# A minibinder against a Leptospiraceae PqqD family protein

The starting design, a 73-residue minibinder, covered a surface of the target made mostly of β-strands, with adjoining loops and part of a helix. The target was a PqqD family protein from a Leptospiraceae bacterium, and the sequence used may represent a single domain. All structures and effects on binding described here came from computation, not experiment.

Target: MNQVMQNKAITPETIFKAGQDVSWREVDGQVVCMHLDNGEYFTLNGAAGVVWRSVLDGKNIHETAEQLKETYGIEAERAATDAQNFVRDLLESGLIEPAA

Starting binder: MKKYRITESILLGPDGDSSPEKIKEILKNAKDADKLVIDHKDDDTMTVLAIVKAEIDGKERVYSFLQKLKRVN

Modelled complex:
């Protein structure tokens, strides 16, 4: 009864925090994230940077999609898809993880 | 999102240790970056120059590092 004690699915209401041993800085409108344990750096351009700042500010995926919609003037369905995809990319890279 | 991996590191600081572990310790304990410069000569490379204040062994110390990175995605 160990690994299956993960009890939280990713939903539009999920909130996130920075991943373990991830440091980040904003330089000239670009977010640079660093995995301190493996020496990997990530640069987050425009929309990905908006998503990063939104989720680190405590917003869930739904609220993050609203931020993309407001920032870029795109349709709600596209904003939702983009937010999910960016969050998925951040999760798979270990840059963020679900918050409790 | 662009992913880069460090190919070269130079660390200057009061303790002479330039290992990746030392750079990791510095970055984990950094309160702020006094200077952070990121340069892309092209899409495949990134150079990071940083001056960082970090608390190491109960002392506030100043480190400078230069890292060269290459894109991997």
């Amino acid at each position: 009864m160990n690994q299956v004690m993960q009890n939280k699915a990713i939903t539009p209401e999920t909130i996130f925090k920075a991943g373990q041993d991830v440091s980040w800085r904003e330089v000239d409108g670009q977010v640079v994230c660093m995995h301190l344990d493996n020496g990997e750096y990530f640069t987050l351009n425009g929309a990905a940077g908006v998503v990063w700042r939104s989720v680190l500010d405590g917003k869930n995926i739904h609220e993050t999609a609203e931020q993309l919609k407001e920032t870029y003037g795109i349709e709600a369905e596209r904003a939702a898809t983009d937010a999910q995809n960016f969050v998925r990319d951040l999760l798979e890279s270990g840059l963020i993880e679900p918050a409790a | 999102m662009k992913k880069y991996r460090i190919t070269e590191s130079i660390l200057l600081g009061p303790d002479g240790d330039s290992s990746p572990e030392k750079i990791k310790e510095i970055l984990k304990n950094a309160k702020d970056a006094d200077k952070l410069v990121i340069d892309h000569k092209d899409d495949d490379t990134m150079t990071v120059l940083a001056i960082v204040k970090a608390e190491i062994d109960g002392k506030e110390r100043v480190y400078s590092f230069l890292q060269k990175l290459k894109r991997v995605n």

The binder's first strand paired with the target through backbone hydrogen bonds, from Lys2 to target Thr43 and from Tyr4 to target Tyr41. Binder Met1 packed against target Phe42, Leu44 and Asp89, while binder Lys3 and Arg5 formed salt bridges with target Glu40. The binder's helix rested on target Leu36, and its second strand met target Arg25, Val27 and Val32. Each trial mutated the working design, meaning the best design up to that point, and was compared with it.

## Trial 1. K2H and L36S

Predicted binding strength for the K2H/L36S variant was far lower than for the working design. Binder His2 kept the backbone bond to target Thr43. In the second strand, binder Leu36 had packed against target Arg25 and Val27; serine still touched Val27 and hydrogen-bonded to Arg25, but binder Ile38 lost target Val32. The new polar bond may have been poor compensation for leucine's nonpolar bulk, although K2H could also have contributed.

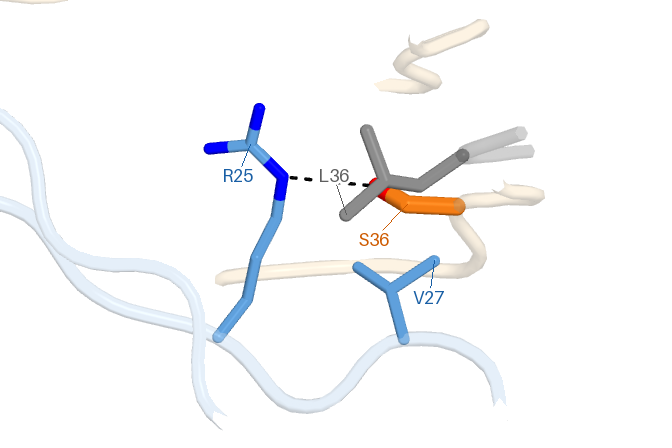
Binder mutation L36S beside target Arg25 and Val27, with the old side chain in gray, the new one in orange and target residues in blue. Each close-up shows one of several predicted models, with close polar atoms joined by dashes; the discussion ignores those that don't recur across predictions.

## Trial 2. K24E and T45I

The binder bearing K24E and T45I was predicted to adhere far more weakly than the working design. It could not be placed reliably on the target. Binder Lys24, in the helix, had lain against target Leu36 and Asp37, whereas binder Thr45, in the third strand, had no consistent partner. Glutamate near Asp37 may have been repelled, but neither mutation was tested alone.

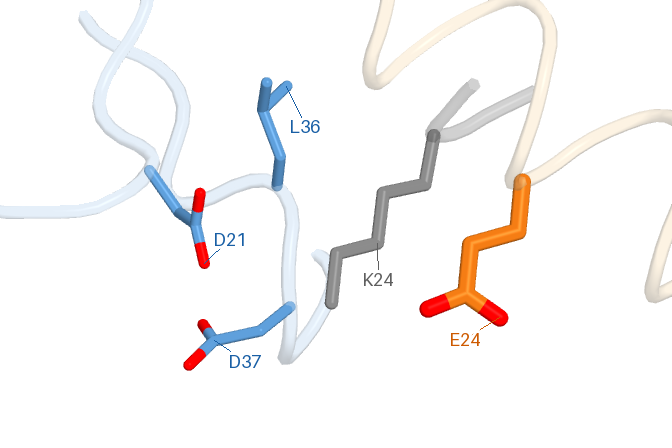
K24E near target Asp21, Leu36 and Asp37, with the variant laid onto the earlier design's pose.

## Trial 3. L27V, L36Q and I38F

For the L27V/L36Q/I38F variant, binding was expected to be far weaker than the working design's. No dependable pose emerged. Binder Leu27 had packed on target Leu36, binder Leu36 on target Arg25 and Val27, and binder Ile38 on target Val27 and Val32. Making these side chains shorter, more polar and bulkier, respectively, plausibly spoiled the nonpolar fit.

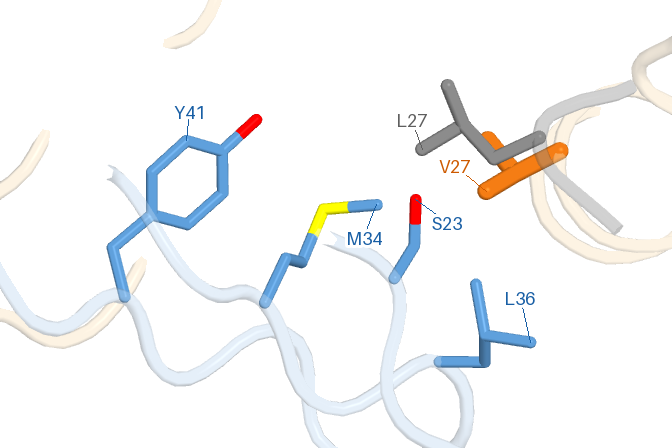
L27V with target Ser23, Met34, Leu36 and Tyr41.

## Trial 4. M1T, K24N and L27S

Modelled binding strength for the M1T/K24N/L27S variant fell far below that of the working design. Its position on the target was again uncertain. The mutations put short polar side chains at two sites: the N-terminus, where methionine had reached target Phe42, Leu44 and Asp89, and the helix face that had covered target Leu36. Lost packing at either could have been responsible.

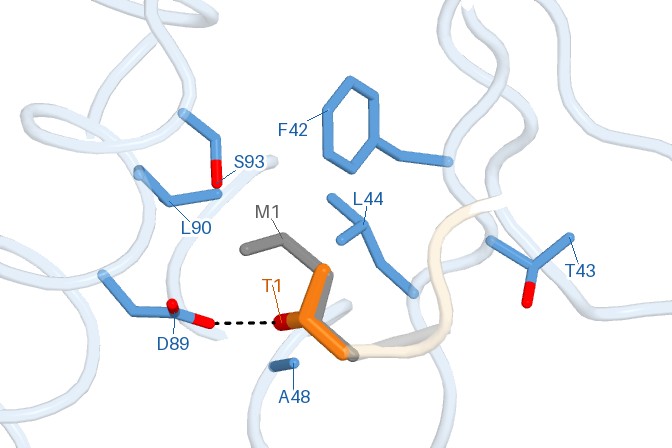
M1T among target Phe42, Leu44, Asp89 and neighboring residues.

## Trial 5. A30G and K35I

The binder bearing A30G and K35I was predicted to stick to the target better than the working design. Binder Lys35, in the second strand, had made no lasting contact, whereas isoleucine packed against target Val32 and Tyr41, nonpolar surfaces suited to a branched hydrocarbon. Binder loop residue 30 only grazed the target, as either alanine or glycine.

The pose also shifted. Binder Lys24 and Leu27 gave up their packing on target Leu36, and Lys24 left target Asp37. In exchange, binder Asp32 and the backbone of Ala33 hydrogen-bonded to target Ser23, and binder Asp34 formed a salt bridge with target Arg25. Isoleucine may have anchored this arrangement while glycine let the loop adjust. Both mutations were carried forward.

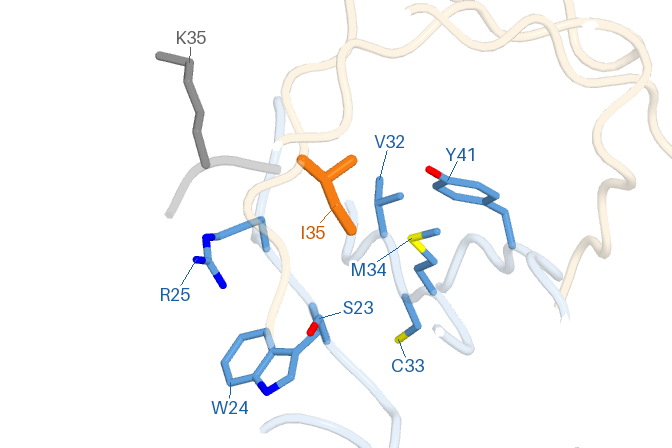
K35I near target Val32, Met34 and Tyr41, with the old binder laid onto the new pose.

## Trial 6. L27V and A50S

For the L27V/A50S variant, we expected much weaker binding than the working design's. Binder Leu27 had lightly touched target Met34, Leu36 and Asp37, and valine brushed only Leu36. In the third strand, binder Ala50 had grazed target Tyr41; serine hydrogen-bonded to it. Meanwhile, binder Asp32 lost its bond to target Ser23. A shorter helix residue or a hydroxyl in largely nonpolar surroundings may have unsettled the second strand.

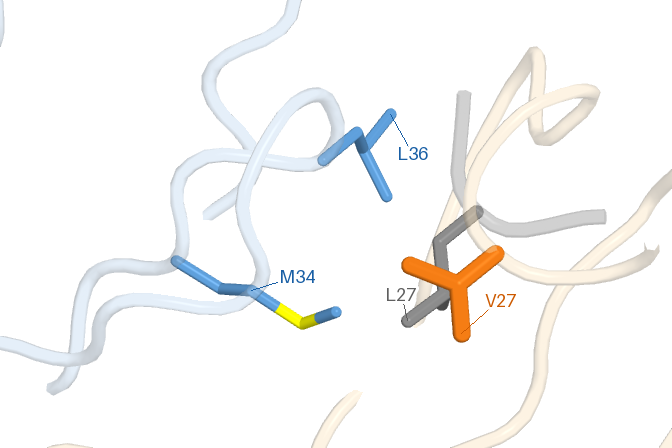
L27V beside target Met34 and Leu36.

## Trial 7. K2I, A33L and A50V

Computed binding strength for the K2I/A33L/A50V variant was lower than for the working design. Binder Ile2 preserved the backbone pairing, and Val50 remained at the fringe of target Tyr41. Binder Leu33 packed on target Met34 but lacked alanine's backbone hydrogen bonding to target Ser23 and Arg25. Binder Asp32 also lost target Ser23, and binder Ile35 lost target Val32 and Tyr41. The added bulk may have pushed the second strand away.

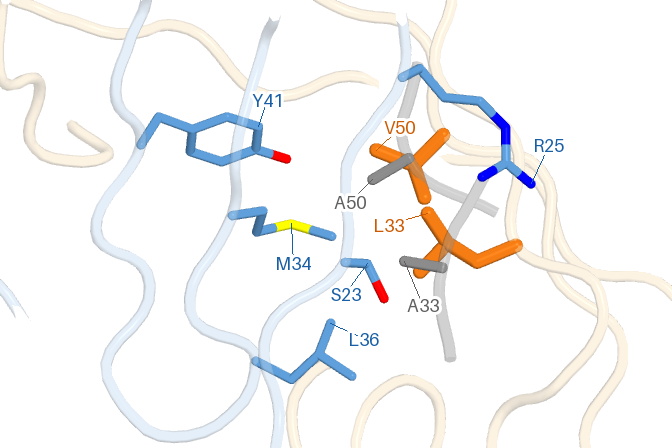
A33L and A50V with target Ser23, Arg25, Met34, Leu36 and Tyr41.

## Trial 8. I6P and H40Q

The binder bearing I6P and H40Q was predicted to hold the target more tightly than the working design. In the first strand, binder Ile6 had packed on target Gly39 and Tyr41, while proline retained only Gly39. Binder His40, a loop residue, had skimmed target Gln30 and Thr43, and glutamine hydrogen-bonded to Gln30. Binder Arg5 also gained packing on target Glu40. The paired amides or a backbone stiffened by proline could explain the gain, and both mutations were retained.

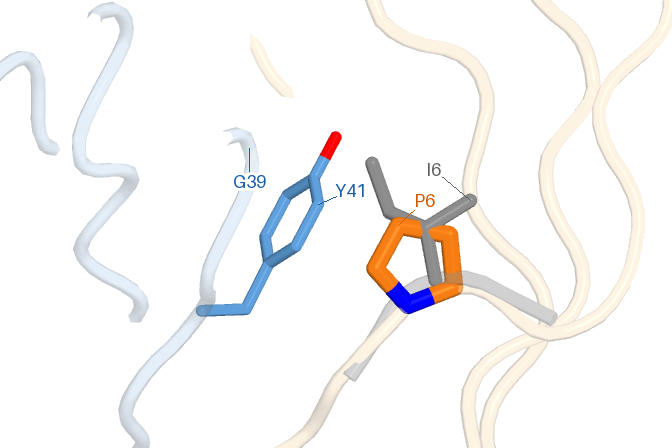
I6P beside target Gly39 and Tyr41.

## Trial 9. K2I and V62T

For the K2I/V62T variant, binding was expected to be about on par with the working design's. Binder Ile2 made the same backbone bond to target Thr43 as lysine, and binder residue 62, in the fourth strand, had no regular target contact in either form. This suggested that position 2 contributed chiefly through its backbone. Neither mutation was kept.

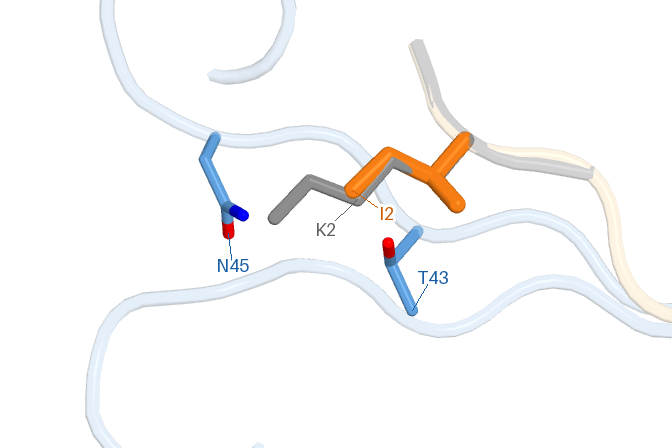
K2I beside target Thr43 and Asn45.

## Trial 10. I35V, V37E and L69T

Predicted binding strength for the I35V/V37E/L69T variant was below that of the working design. Binder Val35 still packed on target Val32 and Tyr41 and added a backbone bond to target Arg25. In the fourth strand, binder Thr69 touched target Tyr41 as leucine had. Binder Val37, however, had packed on target Val27, and glutamate did not. A carboxylate was probably a poor partner for that valine, though the smaller residues at 35 and 69 may also have mattered.

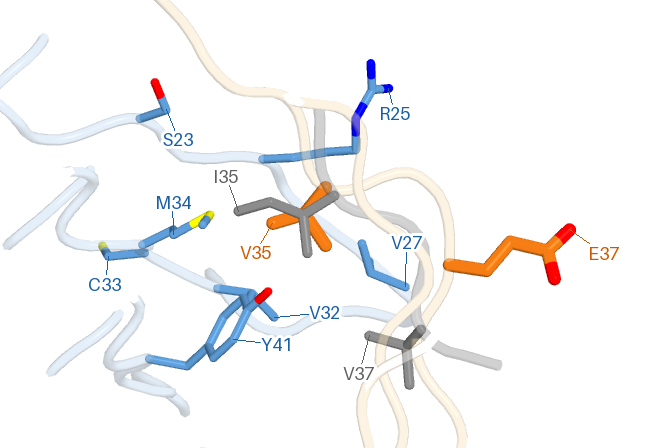
I35V and V37E with target Arg25, Val27, Val32, Tyr41 and nearby residues.

## Trial 11. K2E, K3L and I35M

The binder bearing K2E, K3L and I35M was predicted to stick far less well than the working design. Binder Glu2 maintained the backbone pairing. Binder Leu3 kept lysine's packing on target Glu40 and Phe42 but could not form its salt bridge. Binder Met35 reached beyond target Val32 and Tyr41 to Trp24 and Met34, while binder Asp32 lost target Ser23. The wider packing apparently could not offset the lost polar bonds, or a new negative charge on a strand facing target Glu40.

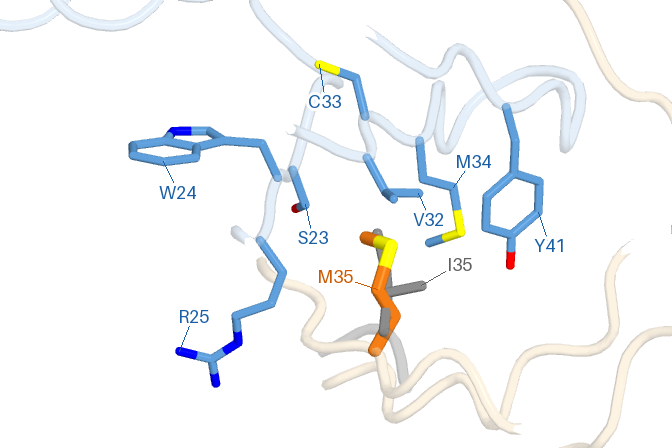
I35M among target Trp24, Val32, Met34, Tyr41 and neighboring residues.

## Trial 12. R5E and A50G

For the R5E/A50G variant, we expected weaker binding than the working design's. Binder Arg5 had packed and formed a salt bridge with target Glu40, and Glu5 put a like charge there instead, probably causing repulsion. Binder Gly50 lost alanine's faint contact with target Tyr41. The binder's second strand also loosened, losing contacts with target Ser23, Val27 and Val32, perhaps because glycine gave the sheet less support.

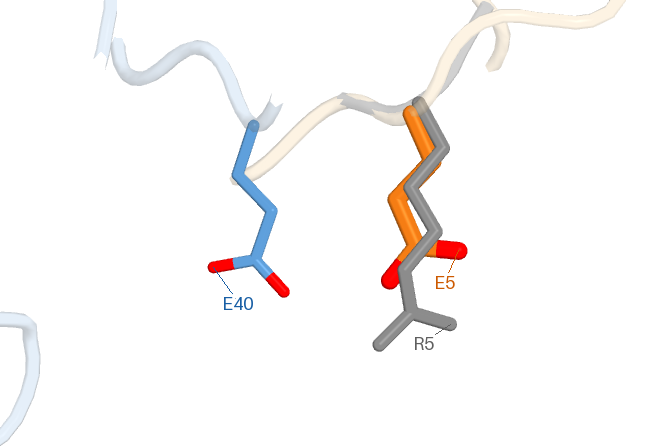
R5E beside target Glu40.

## Trial 13. K3E, D34Q and L69F

Modelled binding strength for the K3E/D34Q/L69F variant was far lower than for the working design. The model found no trustworthy placement. The mutations reversed the charge of binder Lys3 opposite target Glu40, neutralized binder Asp34 opposite target Arg25, and enlarged binder Leu69 against target Tyr41. Removing both salt bridges was a likely cause, although crowding by phenylalanine could not be excluded.

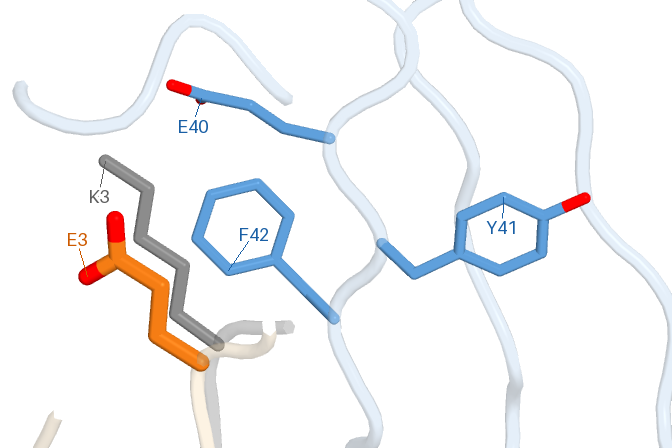
K3E beside target Glu40, Tyr41 and Phe42.

## Trial 14. T45D, Y63F and S64K

The binder bearing T45D, Y63F and S64K was predicted to stick better than the working design. None of these positions, in the binder's third and fourth strands, touched the target consistently before or after mutation, so the contacts did not explain the result. An effect on the binder's own fold was possible. All three mutations were carried forward.

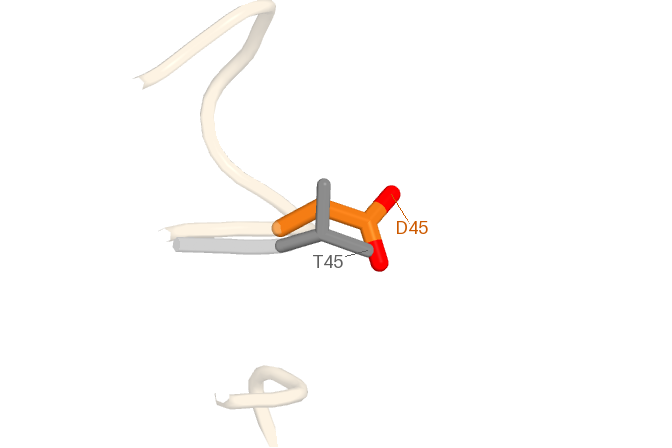
T45D, with no target residue close enough to be drawn.

## Trial 15. K2I, P6E and Q40K

For the K2I/P6E/Q40K variant, binding was expected to be weaker than the working design's. Binder Ile2 again preserved the backbone bond. Binder Glu6 lost proline's packing on target Gly39, and binder Lys40 merely brushed target Gln30 and Thr43, without glutamine's hydrogen bond. Binder Arg5 also stopped packing on target Glu40. Since K2I had been tolerated in trial 9, the two charged replacements were the likelier causes.

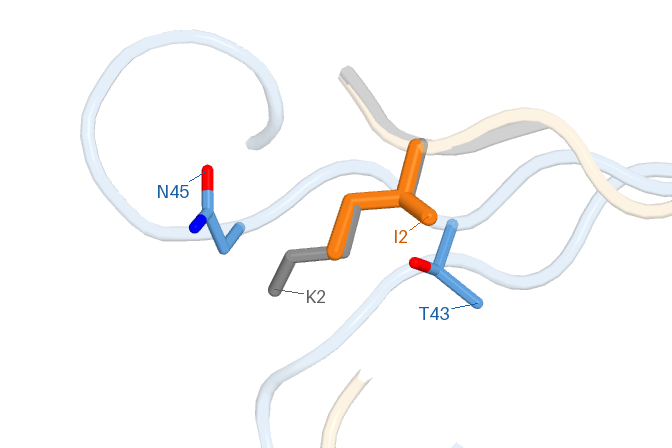
K2I next to target Thr43 and Asn45.

## Trial 16. K31W and D32S

Computed binding strength for the K31W/D32S variant was lower than for the working design. In the binder's second strand, Trp31 only grazed target Leu36, as lysine had, so its large ring added little. Binder Ser32 lacked aspartate's hydrogen bond to target Ser23, perhaps being too short. That bond had also disappeared in trials 6, 7, 11 and 12, each with weaker predicted binding, suggesting that it marked a well-seated strand.

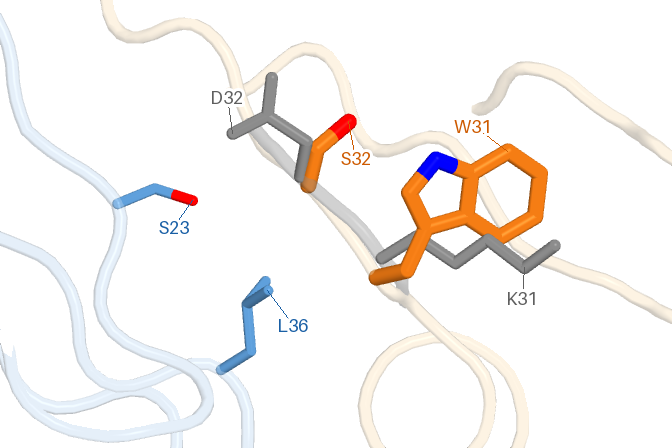
D32S and K31W beside target Ser23 and Leu36.

## Trial 17. M1V and L69I

The binder bearing M1V and L69I was predicted to adhere less well than the working design. Binder Val1 packed on target Phe42 and Leu44 but fell short of Asp89, which methionine had reached. Binder Ile69 still met target Tyr41, yet binder Ile35 lost that residue and binder Gln40 lost its bond to target Gln30. Both mutations kept nonpolar chemistry, so side-chain length or branching probably mattered.

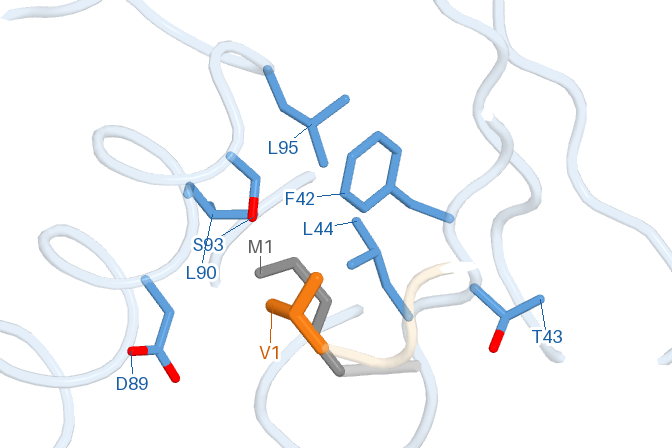
M1V among target Phe42, Leu44, Asp89 and surrounding residues.

## The final design and what the target favored

The best design overall came from trial 14 and carried I6P, A30G, K35I, H40Q, T45D, Y63F and S64K. Its interface was modelled with confidence, and its predicted binding was far stronger than the starting design's.

Final binder: MKKYRPTESILLGPDGDSSPEKIKEILKNGKDADILVIDQKDDDDMTVLAIVKAEIDGKERVFKFLQKLKRVN

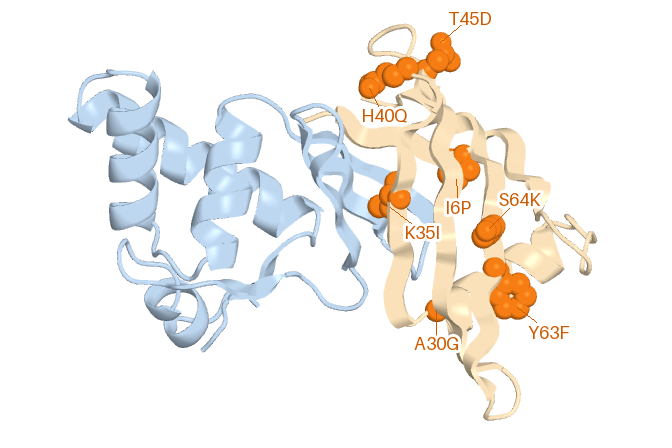
The final complex, with the target in pale blue, the binder in pale orange and side chains that differ from the start as orange spheres.

Because mutations came in groups, the preferences at individual positions remained inferences. The predictions favored a first strand paired with target Tyr41 and Thr43, with some freedom of side chain at binder position 2. Along that strand, they favored a long methionine at 1 reaching target Phe42, Leu44 and Asp89, positive charges at 3 and 5 for target Glu40, and proline at 6 against target Gly39.

The favored nonpolar contacts were binder Ile35 on target Val32 and Tyr41, binder Val48 and Leu69 also on Tyr41, binder Val37 on target Val27, and binder Leu27 on target Met34. Around these, the predictions favored binder Asp32 for target Ser23, binder Asp34 for target Arg25 and binder Gln40 for target Gln30, with small alanines at binder positions 33 and 50. They disfavored acidic residues near target Glu40 or Val27, shorter side chains at binder positions 1 and 27, and new contacts gained at the expense of the salt bridges or the hydrogen bonds to target Ser23.